The target is a DUF6527 family protein from Acinetobacter, possibly a single domain of it: MKVQDFDGWYEHKCPGCNELHFIAVDEPFENGQQWTFNRDVNKPTFSPSINIVGKCHYFIKDGFIQYCSDSKHELAGQTIELPDMG

The starting binder is a nanobody, numbered sequentially along its chain: QVQLQESGGGLVQAGSSLRLACAATGSISNIFIEGWYRQAPGKQRGMVAIISRRGITRYADSVKGRFTISRDNAKNTVYLQMNSLKPEDTATYYCHAVNVTPTDYARIQIPYWGQGTQVTVSS

All structures and binding effects described here are computed predictions, and none is an experimental measurement.

Q: Ile56, in the nanobody's CDR2, rests against target Phe6 and Asp7. What does p.Ile56Val do?

A: The variant ranks about level with the starting design, which remains the current lead. Valine reaches the same target residues, so the extra carbon of isoleucine seems to matter little in this setting.

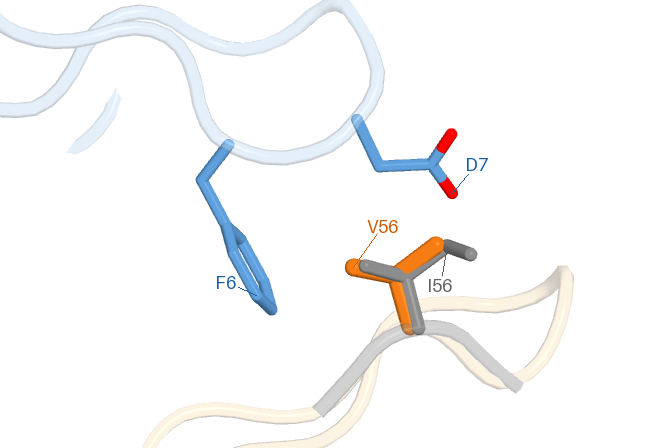
Mutation p.Ile56Val beside target Phe6 and Asp7, with the old side chain gray, the new one orange and target residues blue. Here and below, any dashes link polar atoms that lie close in one sampled model; a bond that most other predictions lack is treated as absent in the text.

Q: In CDR2, Ile50 contacts target Phe6 and Phe22, and Thr57 grazes Phe6. In CDR3, Pro111 meets target Ile52. How does p.Ile50Thr + p.Thr57Val + p.Pro111Phe fare?

A: Predicted binding is essentially unchanged, although the pose shifts. Thr50 and Val57 only brush target Phe6, while Phe111 lies against target Glu19, Leu20 and Phe22. The new aromatic contacts may offset packing lost elsewhere. These mutations are not kept.

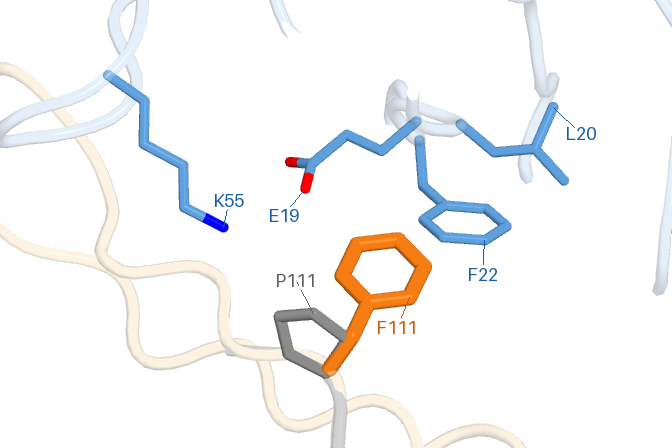
Mutation p.Pro111Phe near target Glu19, Leu20, Phe22 and Lys55, with the old binder overlaid on the new pose.

Q: Ala106 in CDR3 has no lasting contact with the target. What happens when p.Ala106Ser adds a hydroxyl?

A: The ranking hardly moves, and the current lead stays. Ser106 hydrogen bonds to target Ser49, including its backbone, but such bonds may simply replace ones made with water.

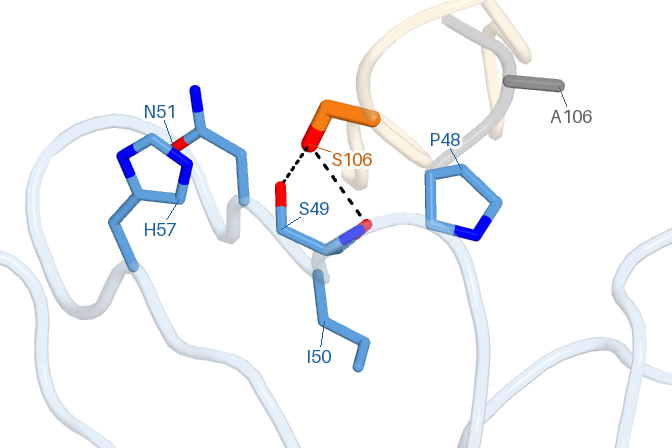
Mutation p.Ala106Ser near target Pro48, Ser49 and Asn51, with the old binder overlaid on the new pose.

Q: Binder Ile50 touches target Phe6 and Phe22. Binder Ser52 and Ile56 both touch target Phe6 and Asp7, and the serine hydrogen bonds to Asp7. What follows from p.Ile50Arg + p.Ser52Asn + p.Ile56Leu?

A: This variant is expected to be a weaker binder and is dropped. Arg50 forms a salt bridge with target Glu11 but leaves Phe22, Asn52 loses the bond to target Asp7, and Leu56 keeps its partners. Binder Ile33 also parts from target Phe6 and Trp9. The new charge pair probably cannot repay these losses, though no single mutation can be blamed.

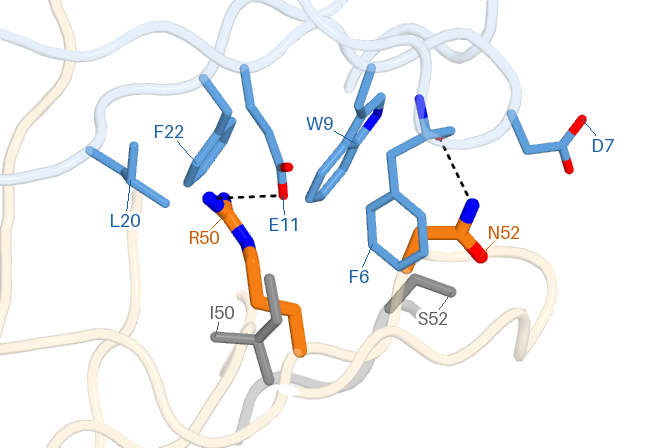
Mutations p.Ile50Arg + p.Ser52Asn among target Phe6, Asp7, Trp9, Glu11 and Phe22.

Q: Arg58 in CDR2 lies along target Gln4 and Phe6, hydrogen bonds to the Asp5 backbone and forms a salt bridge with Glu11. Where does p.Arg58Asn rank?

A: It ranks lower, so the current lead stands. Asn58 retains only the contact with target Phe6, probably because it is too short to reach the polar partners.

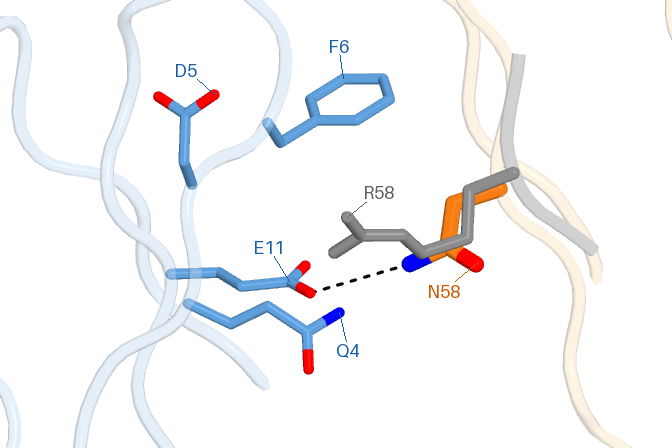
Mutation p.Arg58Asn with target Gln4, Asp5, Phe6 and Glu11.

Q: Binder Arg58 has those same partners, Ala106 has no steady one, and Pro111 sits against target Ile52. What about p.Arg58Glu + p.Ala106Ser + p.Pro111Asn?

A: The combination ranks higher and becomes the current lead. Glu58 hydrogen bonds to target Gln4 and still touches Phe6, despite lying near the like charge of Glu11. Ser106 has no stable partner, and Asn111 only skims target Ile52. Elsewhere, binder Val98 gains contact with target Trp9 and Phe22, and binder Ile108 with target Val53. CDR3 may be settling more snugly, but the credit cannot be divided among the mutations.

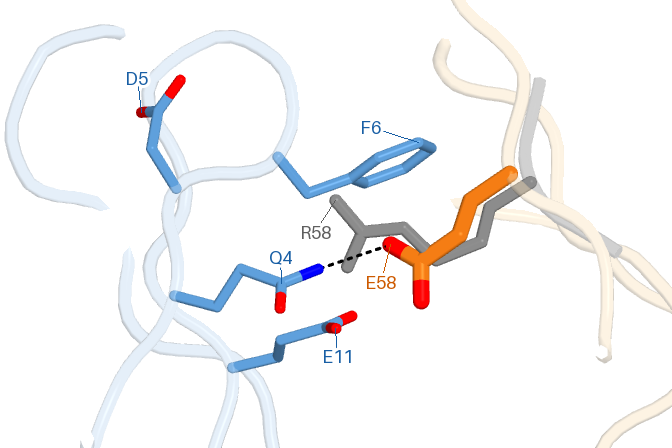
Mutation p.Arg58Glu with target Gln4, Asp5, Phe6 and Glu11.

Q: Gln109 in CDR3 pairs backbone to backbone with target Asn51 and Val53, touches Ile52 and hydrogen bonds to the Phe22 backbone. What is the effect of p.Gln109Glu?

A: It is expected to hurt badly and is not kept. The backbone pairing and the Ile52 contact survive, but the bond to target Phe22 disappears. Glutamate lacks the amide hydrogens that glutamine can donate, and may leave a charge poorly satisfied in the interface.

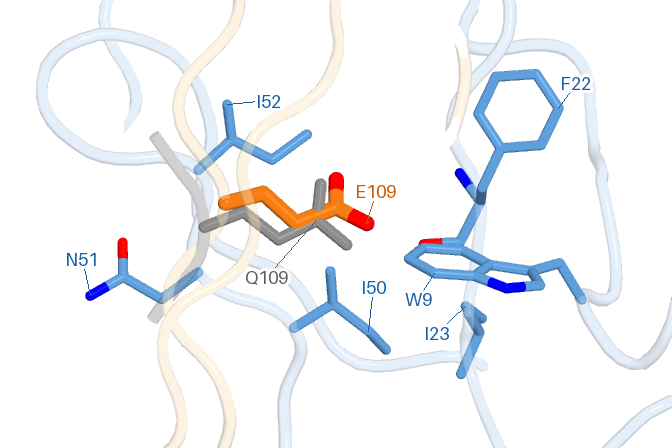
Mutation p.Gln109Glu among target Trp9, Phe22, Asn51 and Ile52.

Q: Ile33 in CDR1 nestles among target Phe6, Trp9 and Phe22. Binder Ser106 has no regular contact, and Gln109 makes the bonds just described. How does p.Ile33Glu + p.Ser106Tyr + p.Gln109Pro compare?

A: It ranks far lower and is discarded. The binder cannot be placed reliably on the target, so there are no contacts to interpret. Plausibly, a charge suits the aromatic patch poorly, and proline removes a backbone hydrogen used in pairing.

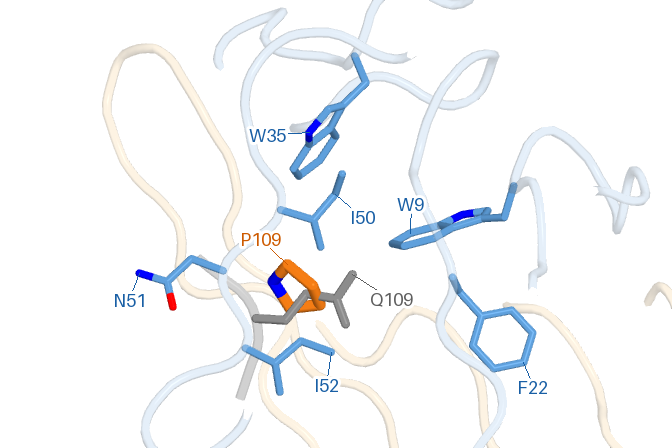
Mutation p.Gln109Pro near target Phe22, Asn51 and Ile52, with the variant overlaid on the earlier design's pose.

Q: Binder Glu58 bonds to target Gln4, touches Phe6 and sits near the negative Glu11. What does p.Glu58Phe bring?

A: A much weaker binder is expected, and glutamate stays. Phe58 contacts target Phe6 but cannot hydrogen bond to Gln4. A polar group here seems to be worth more than relief from charge repulsion.

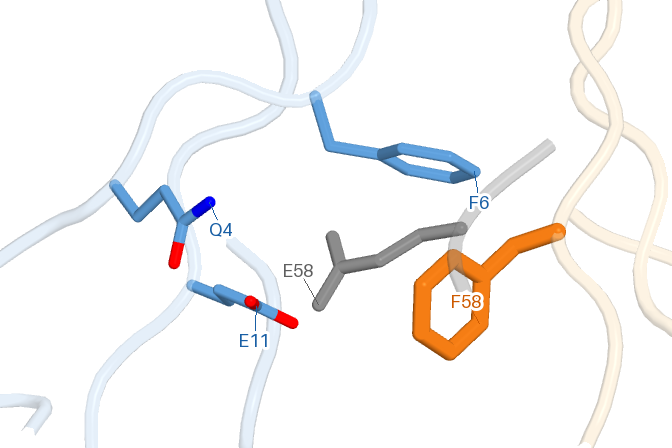
Mutation p.Glu58Phe with target Gln4, Phe6 and Glu11.

Q: Arg107 in CDR3 stretches across target Phe29, Gln33, Trp35 and Pro48, with a hydrogen bond to Gln33. What comes of p.Arg107Asn?

A: The variant roughly ties with the current lead and does not replace it. Asn107 keeps only the contact with target Trp35, suggesting that the arginine's other contacts bring little net benefit.

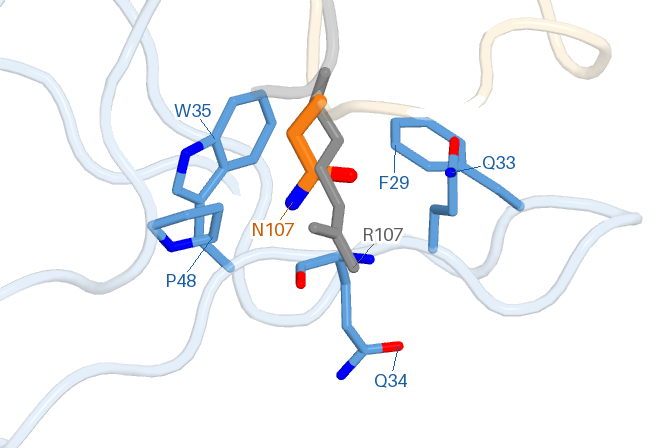
Mutation p.Arg107Asn among target Phe29, Gln33, Trp35 and Pro48.

Q: Arg54 in CDR2 forms salt bridges with target Asp7 and Glu27, and also leans on Asp7 and bonds to its backbone. How does p.Arg54Tyr perform?

A: It ranks far lower, so arginine is retained. Tyr54 still touches target Asp7, but the salt bridges and hydrogen bond are gone. A neutral ring is probably a poor substitute for a positive charge beside these acidic residues.

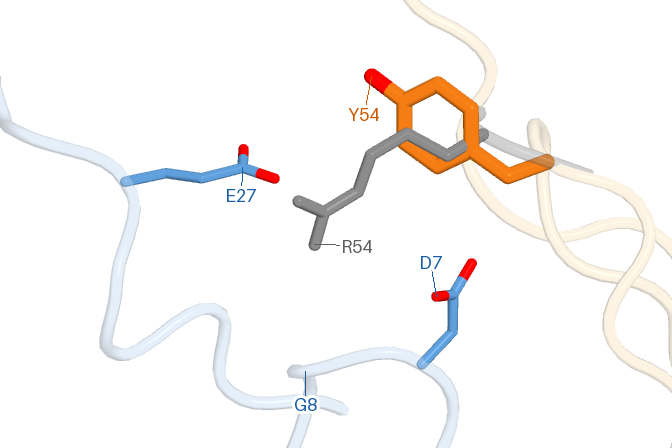
Mutation p.Arg54Tyr with target Asp7, Gly8 and Glu27.

Q: In the current lead, binder Ile56 contacts only target Asp7. What does p.Ile56Val do in this background?

A: Here it is expected to help, and the variant becomes the current lead. Val56 touches target Phe6 as well as Asp7. The same mutation was neutral when isoleucine already reached Phe6, so the gain may come from restoring that contact. A mutation's value can depend on the sequence around it.

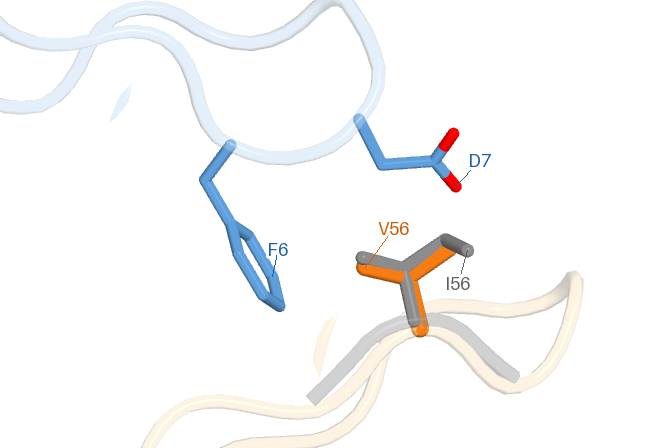
Mutation p.Ile56Val with target Phe6 and Asp7.

Q: Binder Ile33 still sits against target Phe6, Trp9 and Phe22. What happens with p.Ile33Pro?

A: The mutation is expected to hurt greatly and is dropped. Pro33 touches the same rings, but its binder neighbor Phe32 loses target Trp9, Glu27 and Phe29. Proline's constrained backbone probably reshapes CDR1, so the cost appears next door.

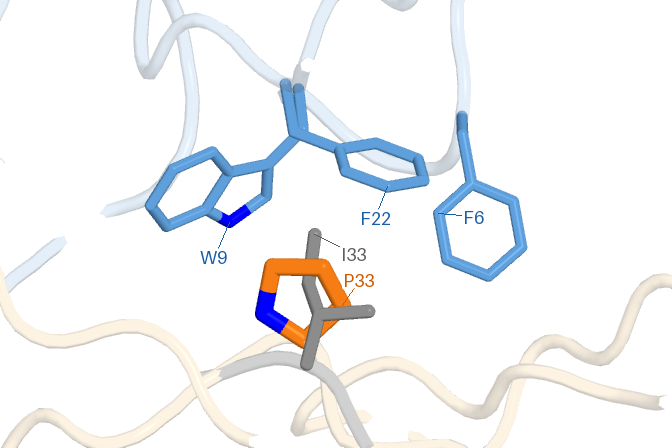
Mutation p.Ile33Pro among target Phe6, Trp9 and Phe22.

Q: Binder Arg54 pairs its charge with target Asp7 and Glu27 and bonds to the Asp7 backbone. Where does p.Arg54Asn land?

A: It ranks lower, leaving the current lead in place. Asn54 hydrogen bonds to target Asp7 but forms no salt bridge. As with tyrosine, the missing positive charge is the likely cause.

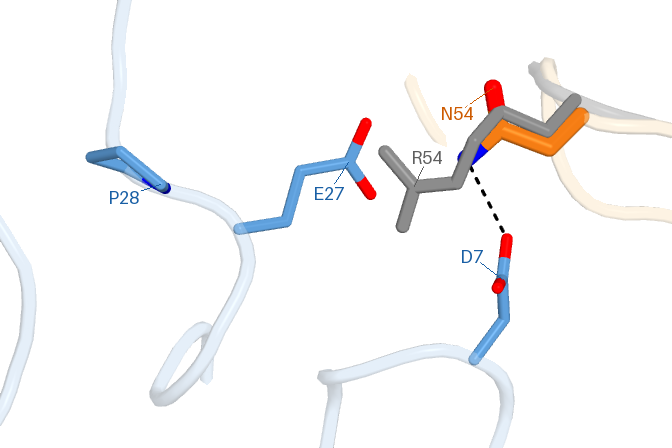
Mutation p.Arg54Asn with target Asp7, Glu27 and Pro28.

Q: In the current lead's model, binder Glu58 touches target Phe6 and remains close to Glu11. What is predicted for p.Glu58Leu?

A: This variant is expected to be a far weaker binder and is set aside. Leu58 keeps target Phe6, and the local contacts do not explain the drop. Farther away, binder Gln44, Val98 and Pro102 lose their links to target Asn18, Trp9 and Asn31, respectively. Taken with phenylalanine, leucine suggests that this position disfavors hydrophobic side chains.

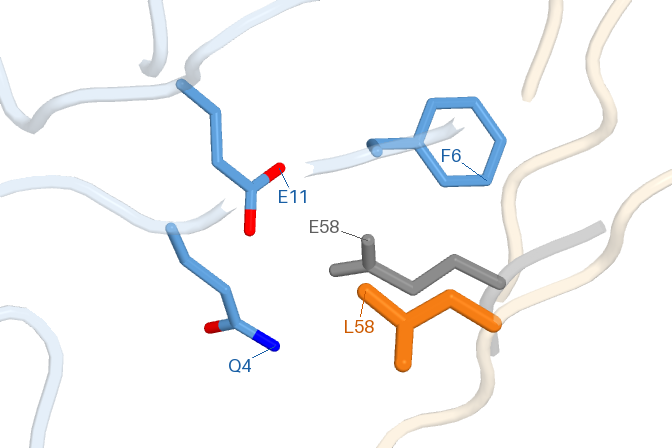
Mutation p.Glu58Leu with target Gln4, Phe6 and Glu11.

Q: Binder Phe32 covers target Trp9, Glu27 and Phe29, and binder Tyr105 brushes target Gln33. Binder Arg107 now contacts target Gln34, Trp35 and Pro48, bonding to the Gln34 backbone. How does p.Phe32Asn + p.Tyr105Arg + p.Arg107Asn fare?

A: Together they are expected to hurt, and none is kept. Arg105 makes a backbone hydrogen bond with target Ser49. Asn107 touches target Ile23, Trp35 and Ile50 and bonds to the backbones of Ala24, Ser49 and Asn51. Asn32, however, retains only target Trp9. Since p.Arg107Asn alone was neutral earlier, losing the Phe32 ring is a plausible cause, though it is not isolated here.

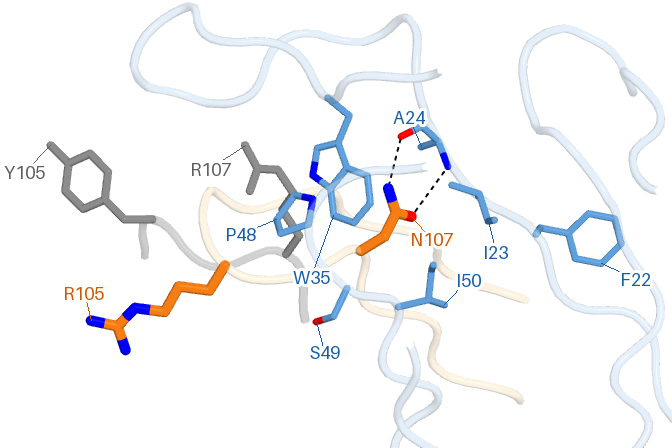
Mutations p.Tyr105Arg + p.Arg107Asn near target Ile23, Ala24, Trp35, Ser49 and Ile50.

Q: Val100 in CDR3 rests against target Trp9 and Phe29. What does p.Val100Tyr do?

A: The variant is expected to be a stronger binder and becomes the current lead. Tyr100 keeps both contacts, reaches target Trp35 and hydrogen bonds to the backbone of target Gln33, as binder Arg107 now does too. Tyrosine probably suits this spot because its ring fills space among aromatic residues while its hydroxyl finds a polar partner.

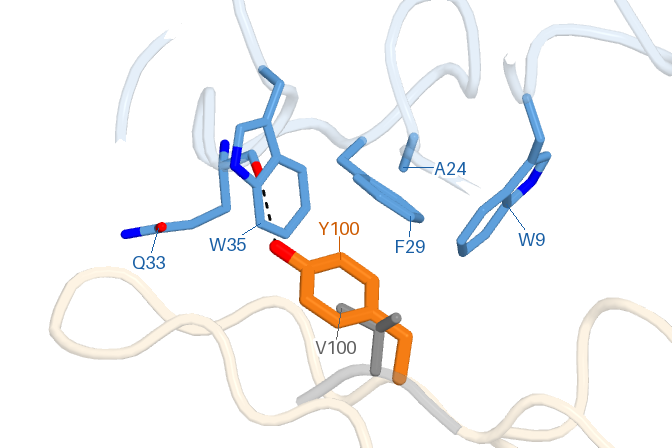
Mutation p.Val100Tyr among target Trp9, Phe29, Gln33 and Trp35.

The best design overall carries p.Ile56Val + p.Arg58Glu + p.Val100Tyr + p.Ala106Ser + p.Pro111Asn. It ranks far higher than the starting nanobody, and its interface is predicted with confidence.

Its sequence is: QVQLQESGGGLVQAGSSLRLACAATGSISNIFIEGWYRQAPGKQRGMVAIISRRGVTEYADSVKGRFTISRDNAKNTVYLQMNSLKPEDTATYYCHAVNYTPTDYSRIQINYWGQGTQVTVSS

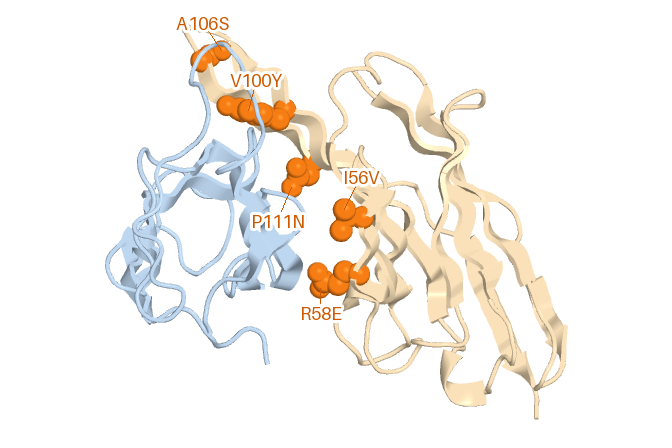
The whole final complex, with the target pale blue, the binder pale orange and side chains that differ from the start as orange spheres.

What, then, does this target want? The predictions favor hydrophobic cover for its aromatic residues Phe6, Trp9, Phe22, Phe29 and Trp35, supplied by binder Phe32, Ile33, Ile50, Val56, Val98 and Tyr100. Of these, the compact valine at 56 and the hydroxyl-bearing ring at 100 are each expected to help as single mutations, the valine only in the later background.

Around that surface, the predictions favor a positive arginine at binder position 54, facing target Asp7 and Glu27, and a neutral glutamine at 109, where CDR3 pairs with the target strand around Val53. Binder position 58 seems to prefer a long polar side chain, as asparagine ranks below arginine, and phenylalanine and leucine far below glutamate. Position 107 appears more forgiving. The changes to avoid in the binder, according to the models, are proline at 33, loss of the charge at 54, hydrophobic residues at 58 and glutamate at 109, along with combinations that gain polar contacts while uncovering the target's aromatic rings.